A nanobody against a DUF2218 domain-containing protein from Leeia

Target sequence: MTIMLQSEAIVQTSEASRLLFKLCKHFARKIDVQFDERQARACFPWGGCHMQATAEDLVFRCQASSEDNLQQLQTVLQAHLELLTRKVPLTCCWSQPLDLS

Starting nanobody (VHH) sequence: EVQLVESGGGQVETGGSLRLSCQASGSISSALAMAWFRQRPGKEREFVATILILRDTITYGSSVKGRFTISRDNAKSTVYLQMNSLKPEDTAVYYCYALYGIPPSWGQGTQVTVSS

The site was largely helical, centred on target residues Asp68 to Glu82, with Phe44 and Trp46 alongside. The nanobody's framework met Asp68, Gln71 and Gln72, its CDR1 touched His80, its CDR2 gathered around Glu82, and its CDR3 lay against Val76 and the two aromatic residues. Numbering is sequential along each chain. All structures and binding outcomes were estimated by computation, and none was measured.

The first trial, G101D in CDR3, made predicted binding stronger. The glycine had made no steady contact, whereas the aspartate formed a salt bridge with target Lys30. This new charge pair apparently outweighed a lost hydrogen bond from binder Arg55 to the backbone of target Glu82. The change was kept.

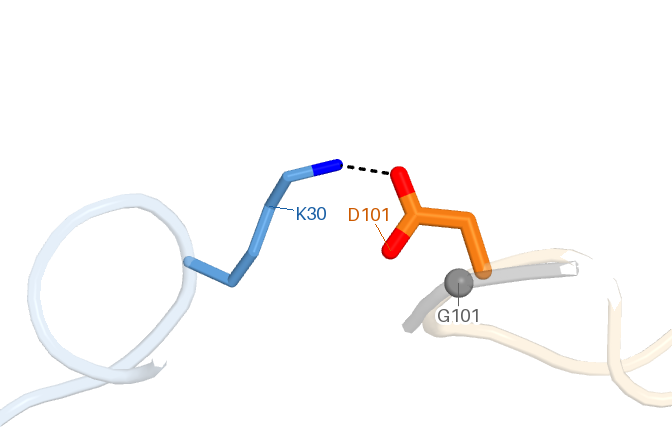
G101D beside target Lys30, with the old side chain gray, the new one orange and target residues blue. In every panel, a dashed line is a polar contact in that particular model; the text counts only contacts that most of the models share.

With L52N+R55Y in CDR2, predicted binding was far weaker. Binder Leu52 had rested on target Gln78, Ala79 and Glu82, while Arg55 lay against Glu82 and Pro89 and hydrogen-bonded to the Thr85 backbone. The variant could not be placed reliably on the target. Losing a hydrophobic side chain or a positive charge near Glu82 could each have contributed.

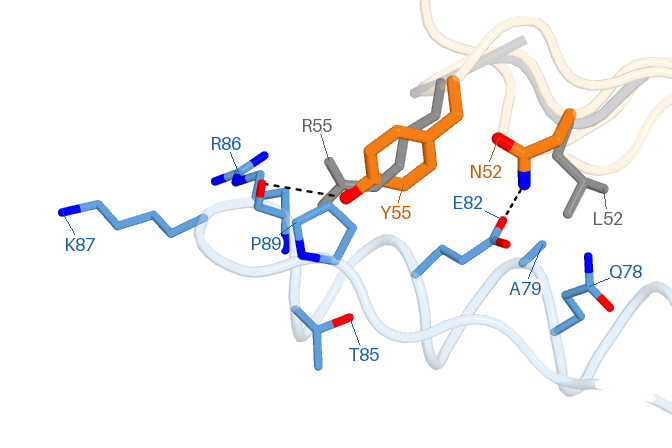
L52N+R55Y with target Gln78, Ala79, Glu82, Thr85 and Pro89.

P104V in CDR3 left the modelled interaction about the same and was not adopted. Valine sat against target Trp46 as proline had, suggesting that another compact nonpolar side chain could serve there.

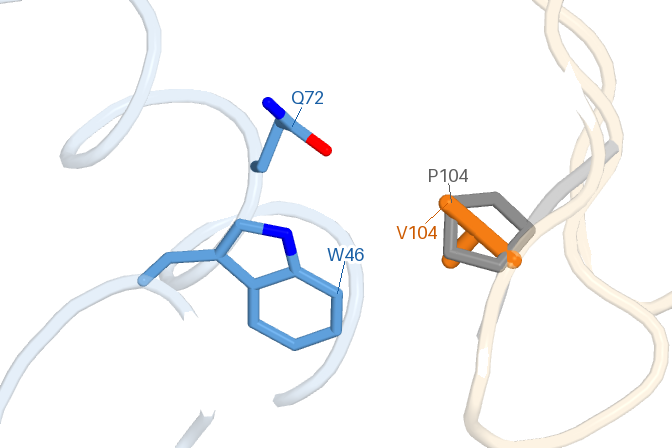
P104V with target Trp46 and Gln72.

At the same position, P104Y gave a much poorer predicted binder. Tyrosine retained the contact with target Trp46 and reached Gln72. Elsewhere, binder Ile102 gained contact with target Lys30, and binder Leu52 lost it with Glu82. Given the tolerance of valine, the large ring may have been hard to accommodate without disturbing the fit.

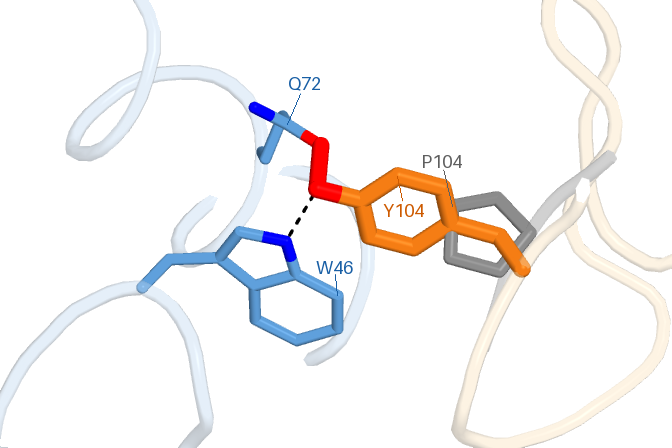
P104Y with target Trp46 and Gln72.

The modelled interface deteriorated sharply with L99I in CDR3. Leucine had packed against target Val76, and isoleucine touched both Val76 and Thr75, so the contacts did not explain the loss. Isoleucine branches closer to the backbone, a shape that may have suited this position poorly.

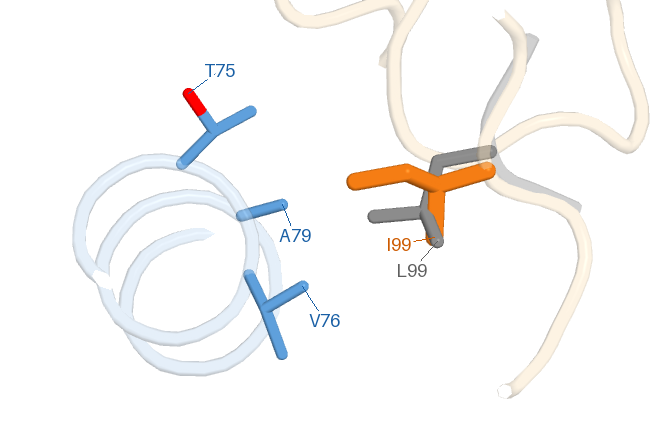
L99I with target Thr75, Val76 and Ala79.

L52Y+I58K in CDR2 strengthened the modelled interaction. Tyrosine preserved leucine's contacts with target Gln78, Ala79 and Glu82, extended to Thr75 and hydrogen-bonded to Gln78. Binder Tyr97 also came against Thr75, while position 58 made no steady contact before or after. A ring with a polar tip plausibly suited this partly polar helix face, although its effect was not isolated. Both changes were carried forward.

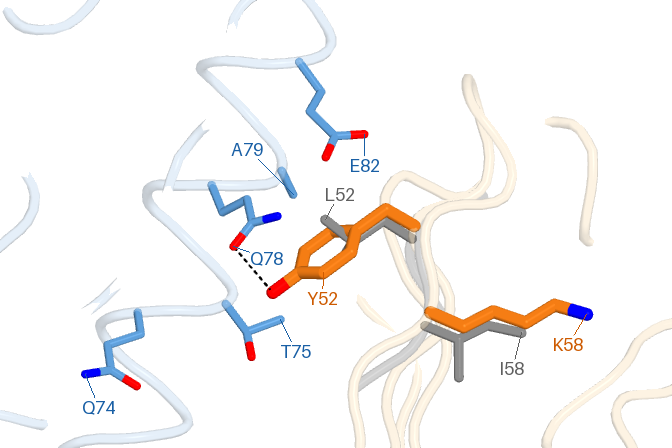
L52Y+I58K with target Thr75, Gln78, Ala79 and Glu82.

Predicted binding was essentially unchanged by T50S in CDR2. Threonine had only grazed target Gln71 and Thr75, and serine made no lasting contact, so the missing methyl group probably mattered little. Threonine was retained.

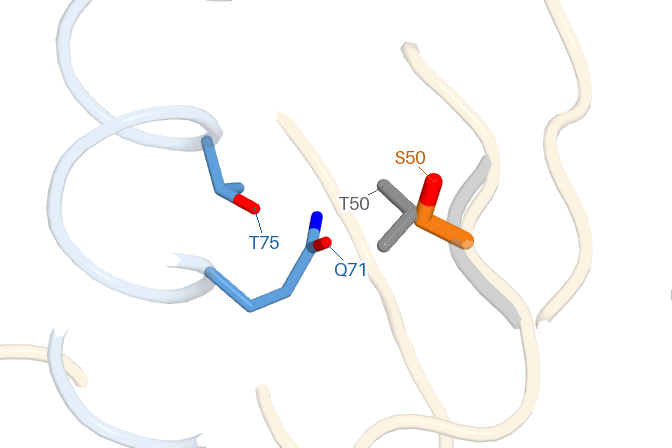
T50S with target Gln71 and Thr75.

Next, L32F+P104A made predicted binding much weaker. In CDR1, phenylalanine added target Ala79 to leucine's contact with His80, but in CDR3, alanine scarcely reached proline's partner, Trp46. The binder shifted on the target, and its Tyr97 lost contact with Thr75. Extra bulk at one position or too little at the other could have been responsible.

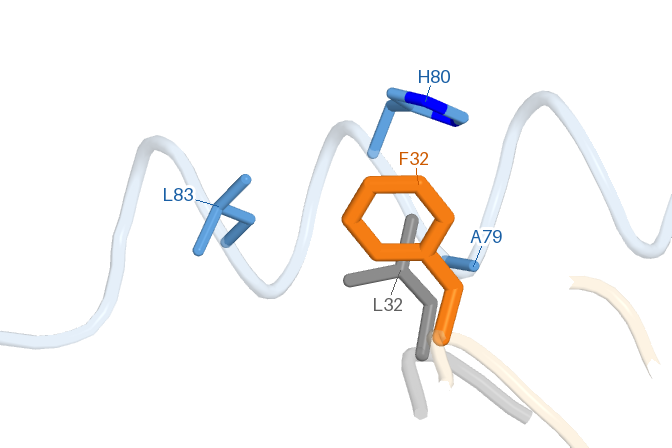
L32F with target Ala79, His80 and Leu83.

The CDR2 pair Y52N+I53S produced a far poorer predicted binder. Asparagine touched and hydrogen-bonded to target Glu82, but gave up tyrosine's contacts with Thr75, Gln78 and Ala79. Binder Leu32 gained target Leu83, while binder Phe37 and Tyr97 lost Gln71 and Gln72, respectively. A small polar group seemed an inadequate substitute for the ring, though position 53, with no steady contact in either form, could have affected the loop's shape.

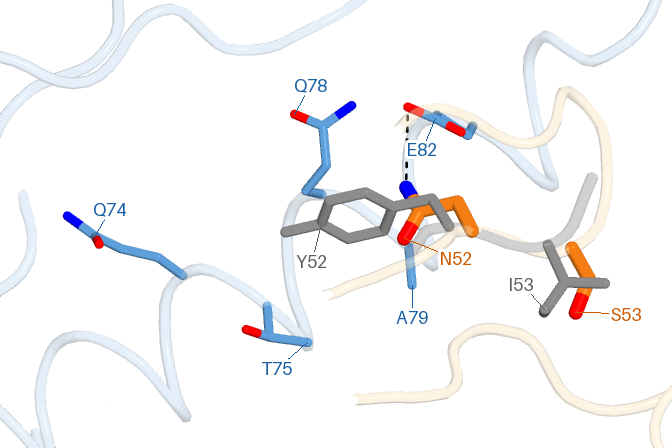
Y52N+I53S with target Thr75, Gln78, Ala79 and Glu82.

With L54V+I102L, the modelled interface improved. In CDR2, valine kept leucine's contact with target Leu83 and added Arg86. In CDR3, Leu102 retained isoleucine's contacts with target Trp46 and Val76 and its backbone hydrogen bond to Lys30, and now packed against Lys30 instead of Phe27 and Phe44. Binder Leu32 gained target Leu83, and binder Tyr97 lost Gln72. Both changes preserved hydrophobic character, so the gain probably reflected shape, but neither could be credited alone. This became the best design so far.

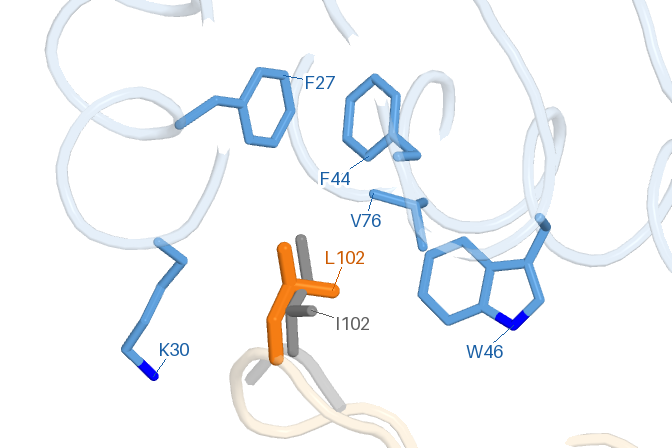
I102L with target Phe27, Lys30, Phe44, Trp46 and Val76.

Predicted binding became far weaker with Y52W+R55S. Tryptophan touched target Thr75 and Ala79 but lacked tyrosine's contacts with Gln78 and Glu82. Serine lost everything arginine had supplied: a salt bridge to Glu82, packing against Glu82 and Pro89, and a hydrogen bond to the Leu90 backbone. Binder Thr57 also lost its hydrogen bond to Glu82, and binder Asp101 its salt bridge to Lys30. The disruption of polar contacts in both loops probably contributed to the decline.

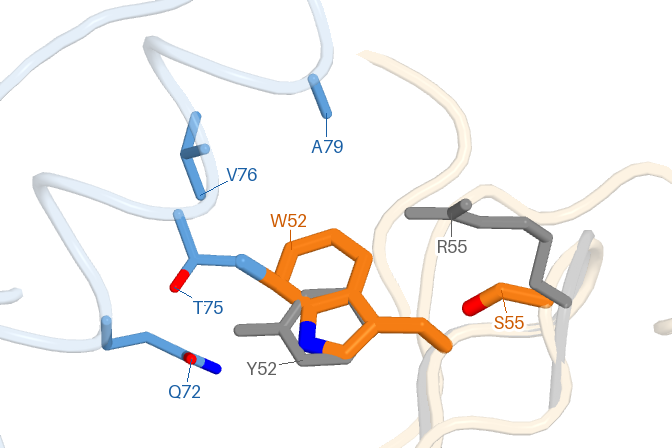
Y52W+R55S with target Gln72, Thr75, Val76 and Ala79, the old binder laid onto the new pose.

R55K+L99F greatly weakened the modelled interaction, and no dependable binding orientation emerged. Lysine kept the charge that had paired with target Glu82, but it has fewer hydrogen-bond donors than arginine, which had also reached the Leu90 backbone. Phenylalanine introduced a bulky ring where leucine had met target Val76. Either could have spoiled the fit.

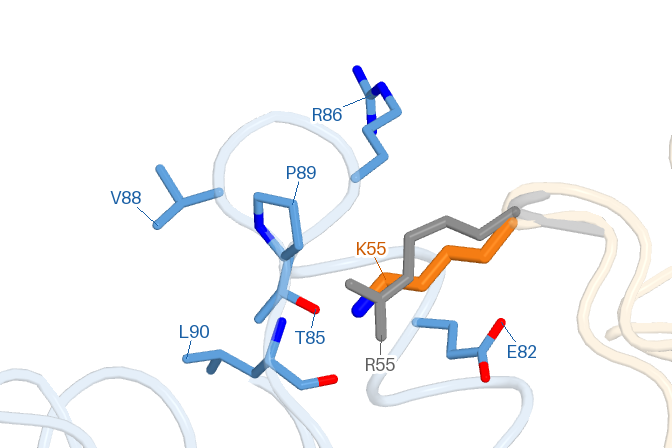
R55K with target Glu82, Pro89 and Leu90, the variant laid onto the earlier design's pose.

Y52L+P103V was a poorer predicted binder than the best design so far. Restoring leucine gave up the contact with target Thr75, while position 103 in CDR3 made no steady contact with either side chain. Binder Asp101 gained hydrogen bonds to target His26 and His80, and binder Tyr97 regained Gln72, but binder Leu102 lost its hold on Trp46 and Val76 and its hydrogen bond to Lys30. Removing the proline may have rearranged CDR3, so the result could not be assigned to position 52 alone.

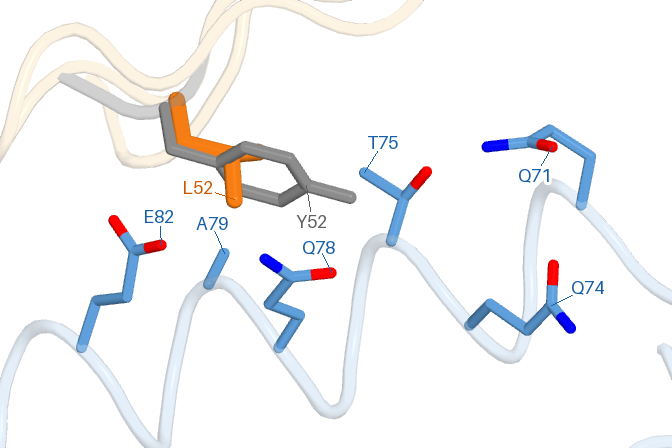
Y52L with target Thr75, Gln78, Ala79 and Glu82.

After T57G+D101S, predicted binding was weaker. Glycine lost threonine's hydrogen bond to target Glu82, and serine lost aspartate's salt bridge to Lys30. Binder Val54 also exchanged target Leu83 for Pro89, and binder Arg55 no longer packed against Glu82. The result agreed with the earlier benefit of Asp101, although the two losses were not separated.

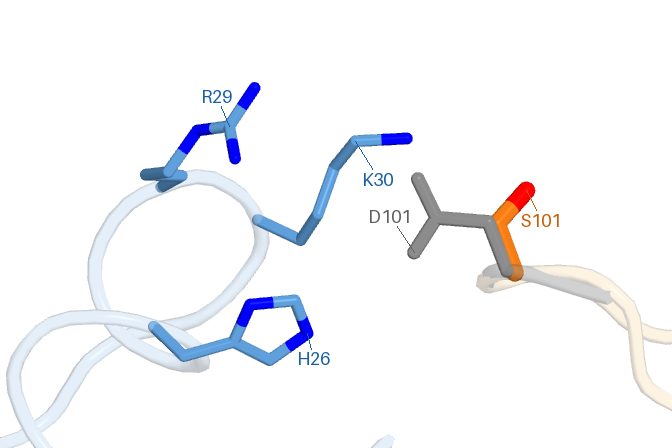
D101S with target His26, Arg29 and Lys30.

L99N made the modelled interaction much weaker. Where leucine had packed against target Val76, asparagine only brushed Val76, Ala79 and His80, though binder Tyr97 regained Gln72. A polar amide was probably a poor partner for this nonpolar spot. Taken with L99I, the result suggested that leucine's shape and hydrophobicity both mattered.

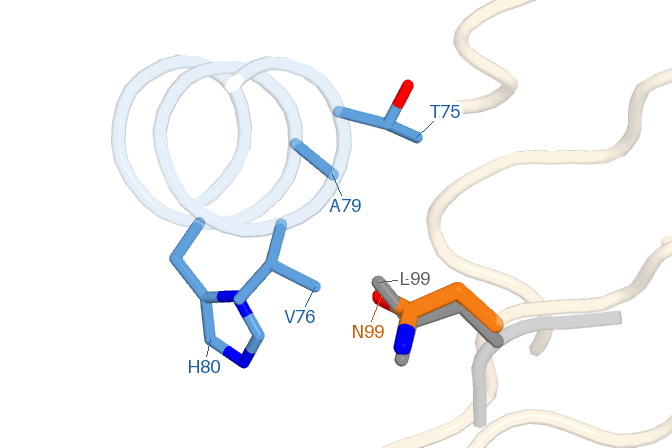
L99N with target Thr75, Val76, Ala79 and His80.

The modelled interface deteriorated greatly with Y52L+L99S, and the variant had no trustworthy placement on the target. The changes removed the ring that had spanned target Thr75, Gln78, Ala79 and Glu82 and the leucine that had covered Val76. Since Leu52 had been compatible with earlier well-defined complexes, Ser99 was the likelier cause, but it was not tested alone.

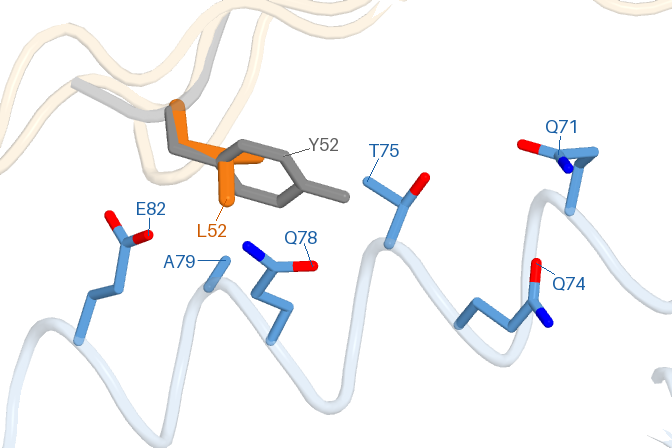
Y52L with target Thr75, Gln78, Ala79 and Glu82.

The best design overall came from the tenth trial and carried L52Y+L54V+I58K+G101D+I102L. It was a far better predicted binder than the starting nanobody, and its interface was modelled with confidence.

Final sequence: EVQLVESGGGQVETGGSLRLSCQASGSISSALAMAWFRQRPGKEREFVATIYIVRDTKTYGSSVKGRFTISRDNAKSTVYLQMNSLKPEDTAVYYCYALYDLPPSWGQGTQVTVSS

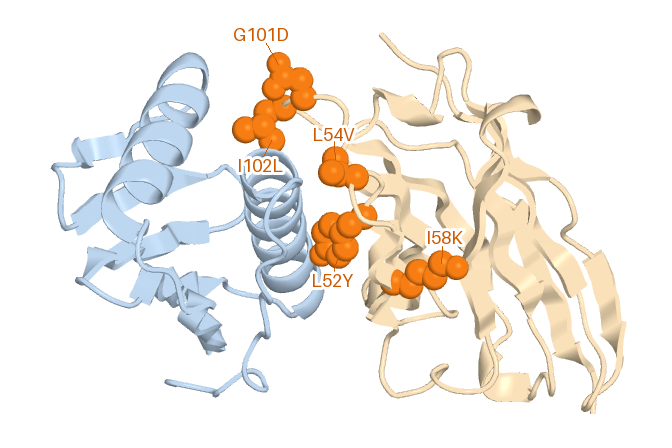
The final complex, with the target pale blue, the binder pale orange and side chains that differ from the start shown as orange spheres.

For this target, the predictions favored a binder with hydrophobic packing between charged anchors. In CDR3, they favored an acidic residue at 101 opposite target Lys30, leucine specifically at 99 against Val76, and a compact nonpolar residue, proline or valine, at 104 against Trp46. In CDR2, the preferred arrangement put Tyr52 along the target helix, with Arg55 and Thr57 engaging Glu82. Binder Val54 against target Leu83 and Arg86, and binder Leu102 against Lys30, Trp46 and Val76, were favored as a pair. Binder Leu32 covered target His80 and Leu83, while the untested Phe37, Arg45, Phe47, Tyr97 and Trp106 met the stretch from Asp68 to Thr75, with Arg45 supplying a salt bridge to Asp68.

The predictions argued most directly against isoleucine or asparagine at 99 and tyrosine at 104. Replacing Arg55, or putting asparagine or tryptophan at 52, was also disfavored, though only ever alongside another change. Added contacts did not reliably strengthen predicted binding, which appeared to depend more on matching each side chain's shape and charge to its part of the site.